# Fitting a minibinder to a mixed surface on TsaE

A surface that mixes hydrocarbon with charge poses a chemical problem: a binder must cover the nonpolar groups without stripping charged ones of water and leaving them unpaired. This site on bacterial TsaE, a tRNA threonylcarbamoyladenosine biosynthesis protein, sets leucine, isoleucine, proline and methionine among glutamate, lysine and arginine.

Target sequence: MSIIRAWKKVLVSDLGNIAIEMKEVIQPPSVIILDGPVGAGKTTFAKIFLDKKQSNSPTYSIINEVDNLLHADLYRIEKKEELLFLEIPMYLEEKDYFLIEWGMPYLHELQRIIGDEFKFYQLNIEINENQSRNFILKKL

Starting minibinder, 89 residues: SPDREKLLRLVPEFRERFLKKQGPKMTEDHKERLEKILERIKKNLTLEQFERFARMIDFYAEFSTDAEAIVSFMEEMVSKFEEKNRARQ

Folding the sequences together gives this model.
């Protein structure tokens, strides 16, 4: 693991620029595991990163697909075997970015299912006393 | 094509590895269905789709002791890839 980039004292207004800067330093196709406590801003950042104006699938699915982008929230997954039912392999063709909330407990399984053609990154979000955030991007 | 040649080489390798691990748990019906699955893969799936199929089956085989469940899952995955390929046309 190595730190690629860090952003300190992040506010919501900074998220668009952080998404742009991230895309400049990560290598697609990429998996980005969003890590941090409940309420840290993972979902908000994912929507900004994906430019959430459009969705291909208005579903109750754990995986959401928008063009060349994927987003999943694994919060409700309790066992690694449940990853089978997400059917991740069906989504991977022609995708540039796959953002996964709560993915760190399943890192090894995700790497095996997705394969090494995707580069894996962790974005860790820490909450500061003043409600700003620190974002730390690592290559896994 | 190079992809077709690689697919035809890799499918028998997958078959051998899968049967080594799961074969003792499989009925003759399961083995017959596996052969049909492999023929569908060679005919209808791209190399990339096969590689993803194989990784998922290898993952499933680590924690399942149920040959019927694994074979049924294979059939469903192949059907979904085939459906996706038809939708592109």
């Amino acid at each position: 693991m190595s730190i690629i980039r860090a952003w300190k004292k992040v506010l919501v207004s900074d998220l668009g620029n952080i998404a742009i800067e991230m895309k400049e330093v990560i290598q697609p196709p990429s998996v980005i595991i969003l890590d941090g406590p409940v309420g840290a801003g993972k979902t908000t950042f994912a929507k900004i990163f994906l430019d959430k104006k459009q969705s291909n699938s208005p579903t109750y699915s754990i995986i959401n697909e928008v063009d060349n982008l994927l987003h999943a929230d694994l919060y409700r997954i309790e066992k690694k075997e449940e990853l089978l039912f997400l059917e991740i392999p069906m989504y991977l063709e022609e995708k540039d970015y796959f953002l996964i909330e709560w993915g760190m407990p399943y890192l090894h399984e995700l790497q095996r299912i997705i394969g090494d053609e995707f580069k894996f990154y962790q974005l860790n979000i820490e909450i500061n006393e003043n409600q700003s955030r620190n974002f730390i991007l690592k290559k896994l | 094509s190079p992809d077709r040649e690689k697919l035809l080489r890799l499918v028998p390798e997958f078959r051998e590895r899968f049967l080594k691990k799961q074969g003792p748990k499989m009925t003759e019906d399961h083995k017959e269905r596996l052969e049909k699955i492999l023929e569908r893969i060679k005919k209808n799936l791209t190399l990339e789709q096969f590689e993803r199929f194989a990784r998922m089956i290898d993952f499933y085989a680590e924690f399942s002791t149920d040959a019927e469940a694994i074979v049924s899952f294979m059939e469903e995955m192949v059907s979904k890839f085939e459906e996706k390929n038809r939708a592109r046309q």

All structures and binding effects described here are computed predictions, not measurements. Each mutant is compared with the parent sequence, meaning the best design up to that point. Mutations are always in the binder.

## Glu62Tyr

Glu62, on binder helix 3, lies against target Arg112 and forms a salt bridge with it. Replacing it with tyrosine has a negative predicted effect. The mutant cannot be placed reliably on the target, but loss of the charge pair is a likely cause.

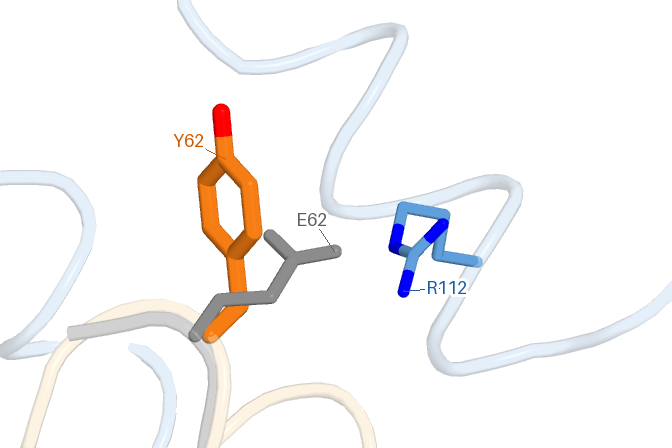
Glu62Tyr beside target Arg112, with the old side chain gray, the new one orange and the target residue blue. These views use one predicted model apiece and draw its polar contacts as dashes; a bond that most other predictions lack is treated as absent in the text.

## Phe59Glu

The ring of Phe59, on helix 3, rests against target Leu84, Glu109 and Ile113. With glutamate here, the predicted effect is strongly negative. No dependable model of the complex emerges. Presumably a carboxylate covers the nonpolar side chains poorly and is also repelled by Glu109.

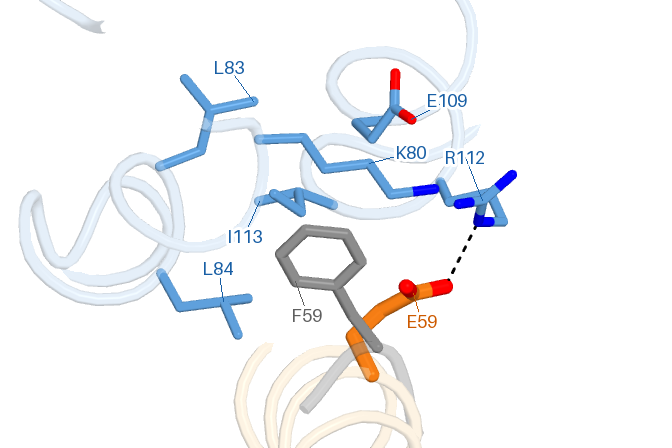
Phe59Glu with target Leu84, Glu109, Ile113 and their neighbors.

## Asp58Ser

Asp58 on helix 3 only grazes target Arg112. Mutation to serine is essentially neutral in the prediction, and the parent sequence is kept. Serine forms a hydrogen bond to Arg112, which may simply replace a weak electrostatic attraction of similar value.

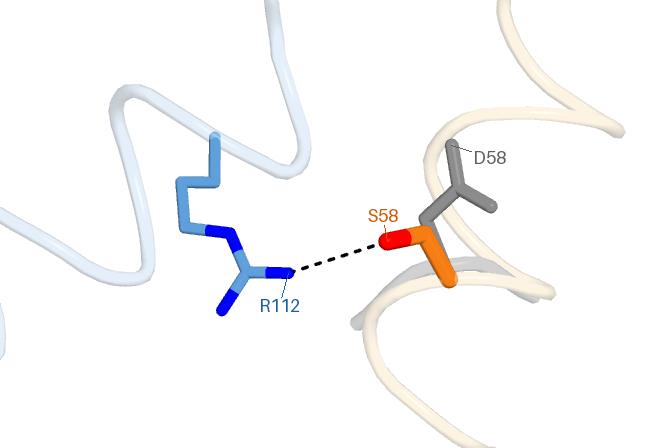
Asp58Ser next to target Arg112.

## Arg55Leu

Arg55 on helix 3 hydrogen-bonds to the target backbone at Ile113 and Ile114, touches Gly115 and pairs with Glu117. Leucine in its place has a large negative predicted effect, and the binding geometry is left uncertain. The probable reason is that a short hydrocarbon side chain supplies neither hydrogen bond donors nor charge.

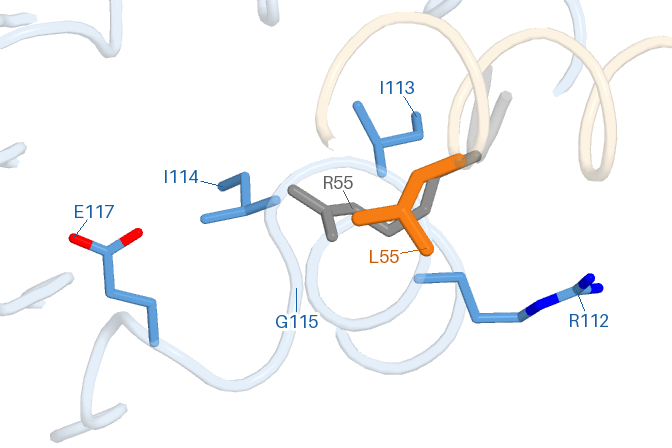
Arg55Leu with target Arg112, Ile113, Ile114, Gly115 and Glu117.

## Phe81Asn

On helix 4, Phe81 covers target Pro89 and Met90. The predicted effect of substituting asparagine is negative. Its contacts cannot be assigned with confidence, but a small polar amide is probably a poor replacement for a ring lying on nonpolar side chains.

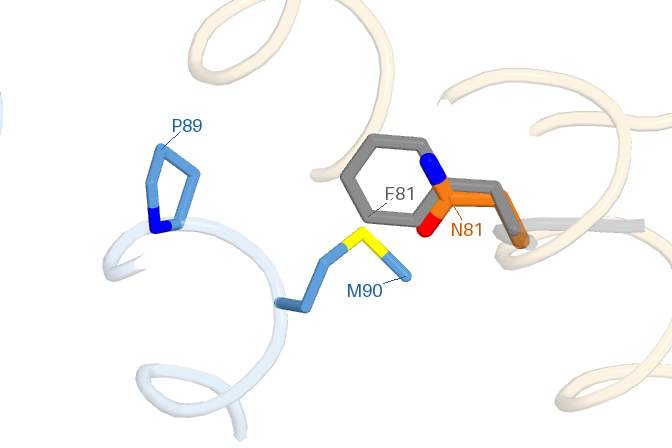
Phe81Asn opposite target Pro89 and Met90.

## Phe63Asn

This mutant puts asparagine in place of Phe63, which leans from helix 3 onto target Glu81. The effect is predicted to be negative, with no trustworthy arrangement of the two proteins. Even glutamate has nonpolar methylene groups, and asparagine may be too short and polar to cover them.

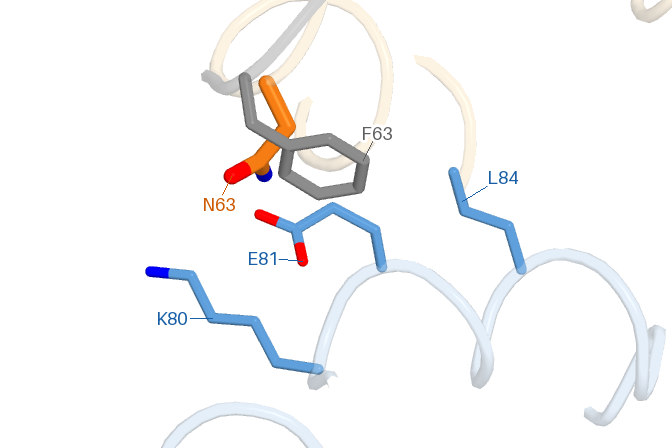
Phe63Asn near target Lys80, Glu81 and Leu84.

## Tyr60Trp

Tyr60 on helix 3 contacts target Leu84. Enlarging it to tryptophan gives a negative predicted effect. There is no reliable complex to explain why, although the fused rings may be too bulky for the available space.

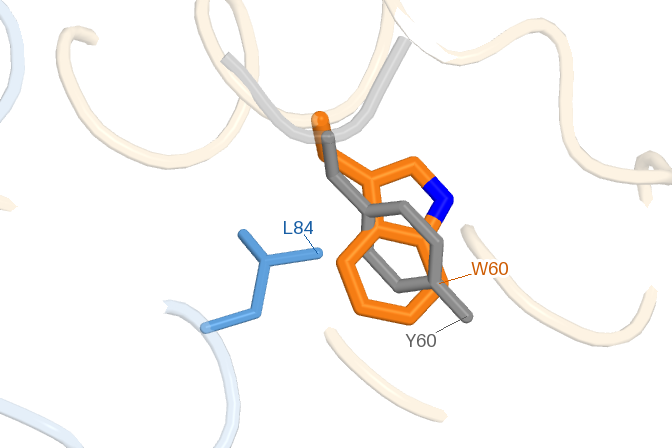
Tyr60Trp alongside target Leu84.

## Phe63Met

Methionine now replaces Phe63, the helix 3 ring that meets target Glu81. Predicted binding is about unchanged, so the mutation is not carried forward. Methionine touches both Glu81 and Leu84 of the target, suggesting that a long nonpolar chain can do the work of the ring.

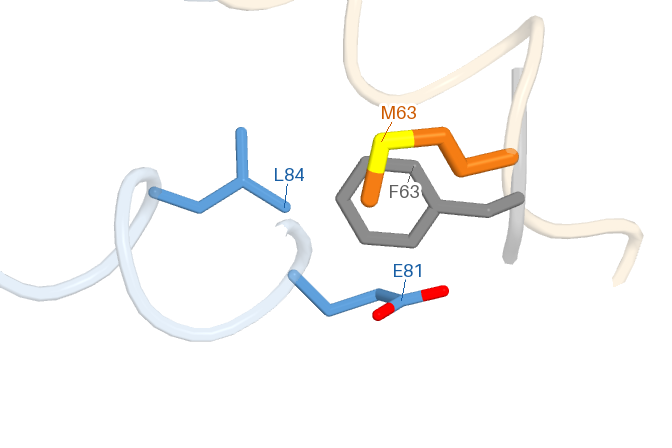
Phe63Met with target Glu81 and Leu84.

## Phe59Asp

Aspartate is substituted for Phe59, where helix 3 meets target Leu84, Glu109 and Ile113. The predicted effect is strongly negative, and the mutant has no well-defined placement. As with glutamate, the likely cost is lost nonpolar contact combined with an acid close to Glu109.

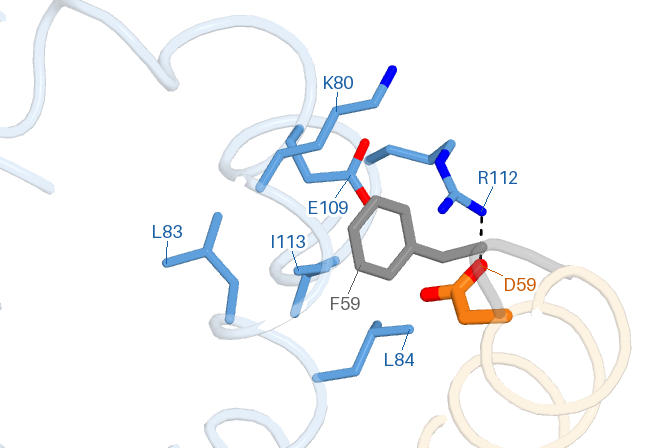
Phe59Asp among target residues including Leu84, Glu109 and Ile113.

## Arg52Ile

Arg52 on helix 3 runs along target Pro89 and Leu92 and forms a salt bridge with Glu117. Changing it to isoleucine produces a large negative predicted effect. Without a credible model of the complex, the cause stays open: the mutation both removes a charge and puts branched bulk next to the backbone.

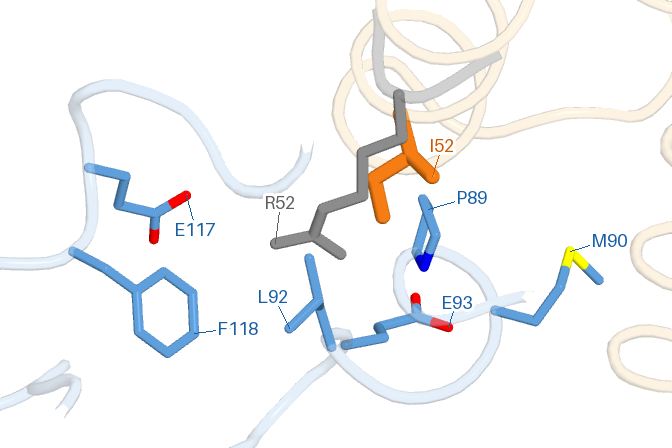
Arg52Ile with target Pro89, Leu92, Glu117 and nearby residues.

## Phe63Ala

Alanine trims Phe63 on helix 3 to a methyl group, removing the ring that touches target Glu81. Here the predicted effect is negative. The new contacts are uncertain, but alanine probably lacks the reach that phenylalanine and methionine share.

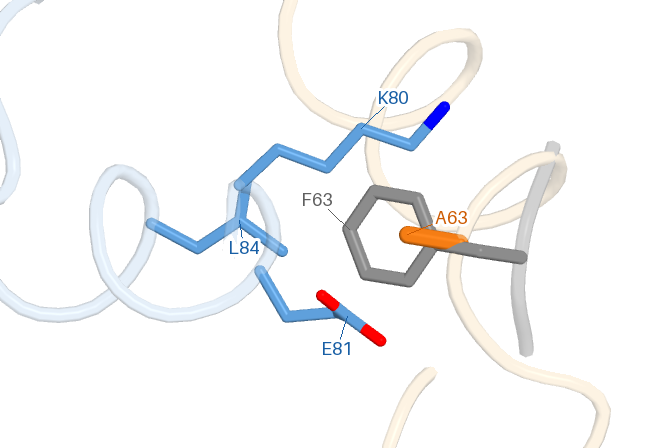
Phe63Ala facing target Lys80, Glu81 and Leu84.

## Phe63Lys

Lysine in place of Phe63 brings a positive charge to the helix 3 position opposite target Glu81. The predicted effect proves negative, and no convincing complex is obtained. Since methionine is tolerated, nonpolar contact seems to be worth more here than a possible charge pair.

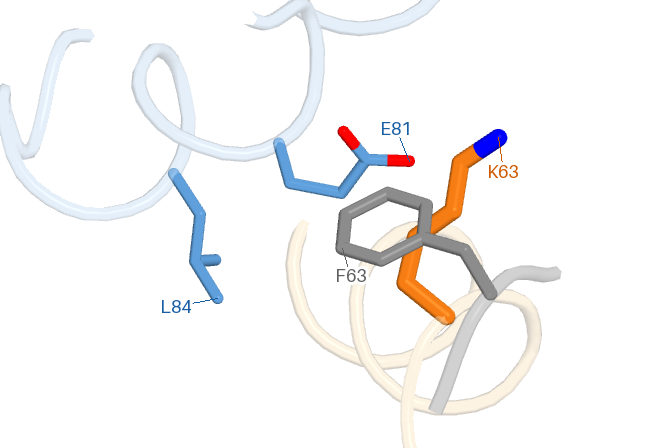
Phe63Lys beside target Glu81 and Leu84.

## Phe81Asp

Phe81, the helix 4 residue over target Pro89 and Met90, becomes aspartate. This mutation is strongly negative in its predicted effect, and the interface cannot be modelled reliably. A charge costs more to dehydrate than an amide, which may explain why the penalty exceeds that of asparagine.

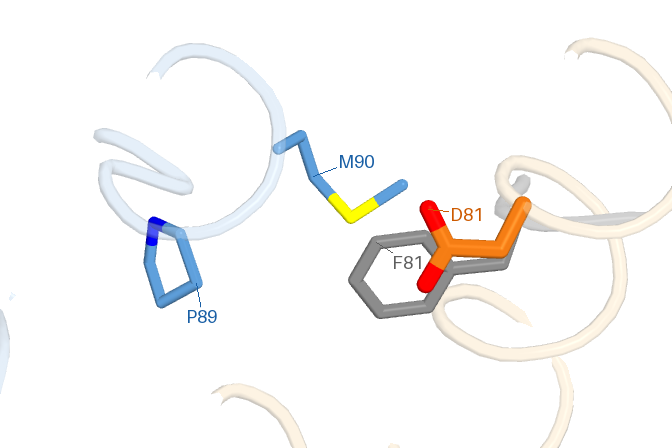
Phe81Asp with target Pro89 and Met90.

## Met56Leu

Met56 on helix 3 sits among target Leu84, Pro89 and Ile113. With leucine, the predicted effect is positive, and this mutant becomes the parent sequence. Leucine touches the same residues, while binder Met77 shifts from target Pro89 to Glu87 and Met90. The less flexible side chain may fit the patch better, though the contacts alone do not establish this.

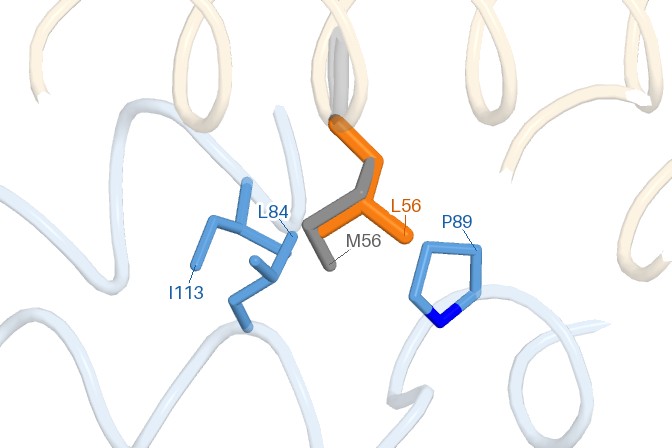
Met56Leu amid target Leu84, Pro89 and Ile113.

## Leu56Gly

Glycine removes the new Leu56 side chain from its place against target Leu84, Pro89 and Ile113. The predicted effect is negative, so leucine stays. Glycine only brushes Pro89, and binder Met77 and Phe81 lose touch with target Glu87 and Pro89, respectively. Binder Arg52 and Arg55 gain contacts along target Arg112 to Ile114, apparently without making up for the lost nonpolar packing.

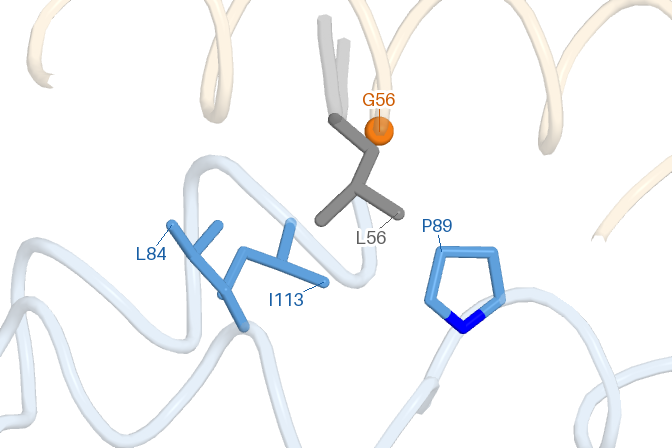
Leu56Gly with target Leu84, Pro89 and Ile113.

## Glu48Lys

Glu48 on helix 3 makes marginal contact with a like charge, target Glu93. Reversing its charge with lysine has a positive predicted effect, and the mutation joins Met56Leu in the parent sequence. Lys48 just reaches target Glu117, and binder Arg52 regains the salt bridge to Glu117 seen in the starting design. The benefit probably reflects a better electrostatic match to this acidic region.

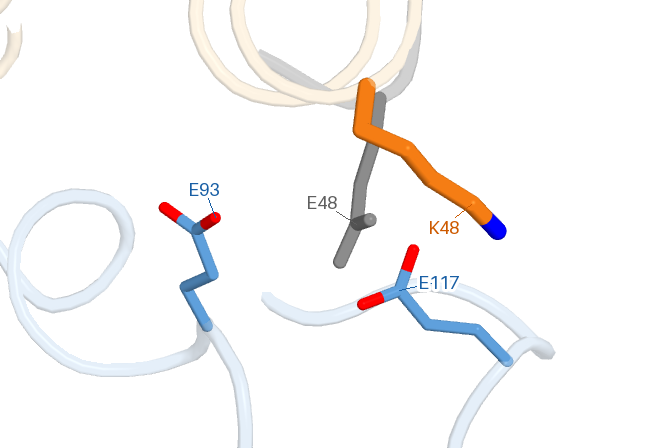
Glu48Lys near target Glu93 and Glu117.

## Arg52Gly

Glycine replaces Arg52 on helix 3, removing the side chain that contacts target Pro89 and Leu92 and pairs with Glu117. The predicted effect is strongly positive, and the mutation is kept. Gly52 scarcely meets Pro89, but binder Gln49 now lies against target Glu93 and hydrogen-bonds to it, while binder Arg55 settles onto target Ile113.

Removing bulk may let the helix seat more closely, which branched isoleucine would not allow. Lys48 may also make the arginine's charge dispensable. Because isoleucine is tested in an earlier parent sequence, these explanations cannot be separated.

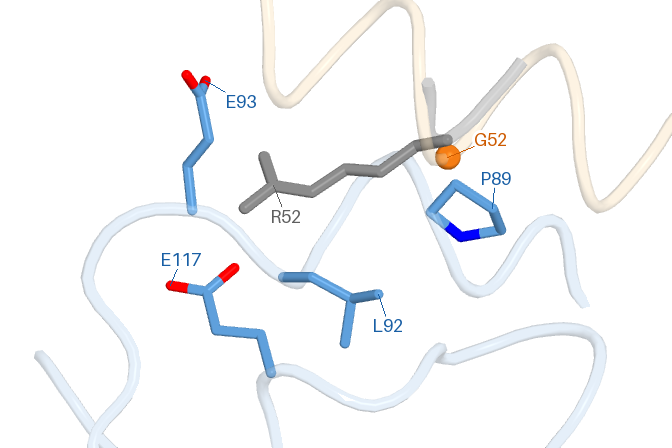
Arg52Gly with target Pro89, Leu92, Glu93 and Glu117.

## Glu48Lys, Arg52Gly and Met56Leu together

The best design of the series carries these three mutations, and its predicted binding is far better than that of the start. Its interface is modelled with confidence and includes a salt bridge from binder Lys48 to target Glu117.

Final sequence: SPDREKLLRLVPEFRERFLKKQGPKMTEDHKERLEKILERIKKNLTLKQFEGFARLIDFYAEFSTDAEAIVSFMEEMVSKFEEKNRARQ

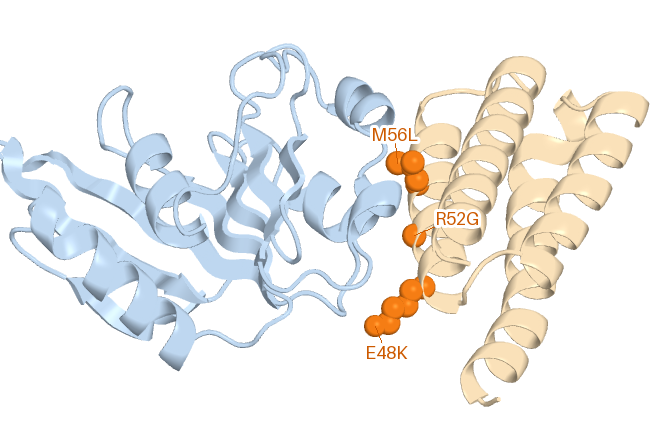
The final complex, with the target pale blue, the binder pale orange, and Glu48Lys, Arg52Gly and Met56Leu marked by orange spheres.

## What TsaE asks of a binder

The predictions favor a nonpolar center. Binder Leu56, Phe59 and Tyr60 cover the patch formed by target Leu84, Pro89 and Ile113, while binder Phe81 covers target Pro89 and Met90. Binder position 63 is best served by a large nonpolar side chain, either phenylalanine or methionine.

Around this center, they favor matched polar groups: binder Arg55 for the target backbone at Ile113 and Ile114, Glu62 for target Arg112, and lysine rather than glutamate at position 48 near target Glu93 and Glu117. Glycine is preferred at binder position 52, at least alongside Lys48 and Leu56, and position 58 accepts aspartate or serine.

The changes to avoid most, by predicted effect, are acids at binder positions 59 and 81, leucine at 55 and isoleucine at 52. Smaller penalties attend asparagine at 81, tryptophan at 60, tyrosine at 62, glycine at 56, and small or polar side chains at 63.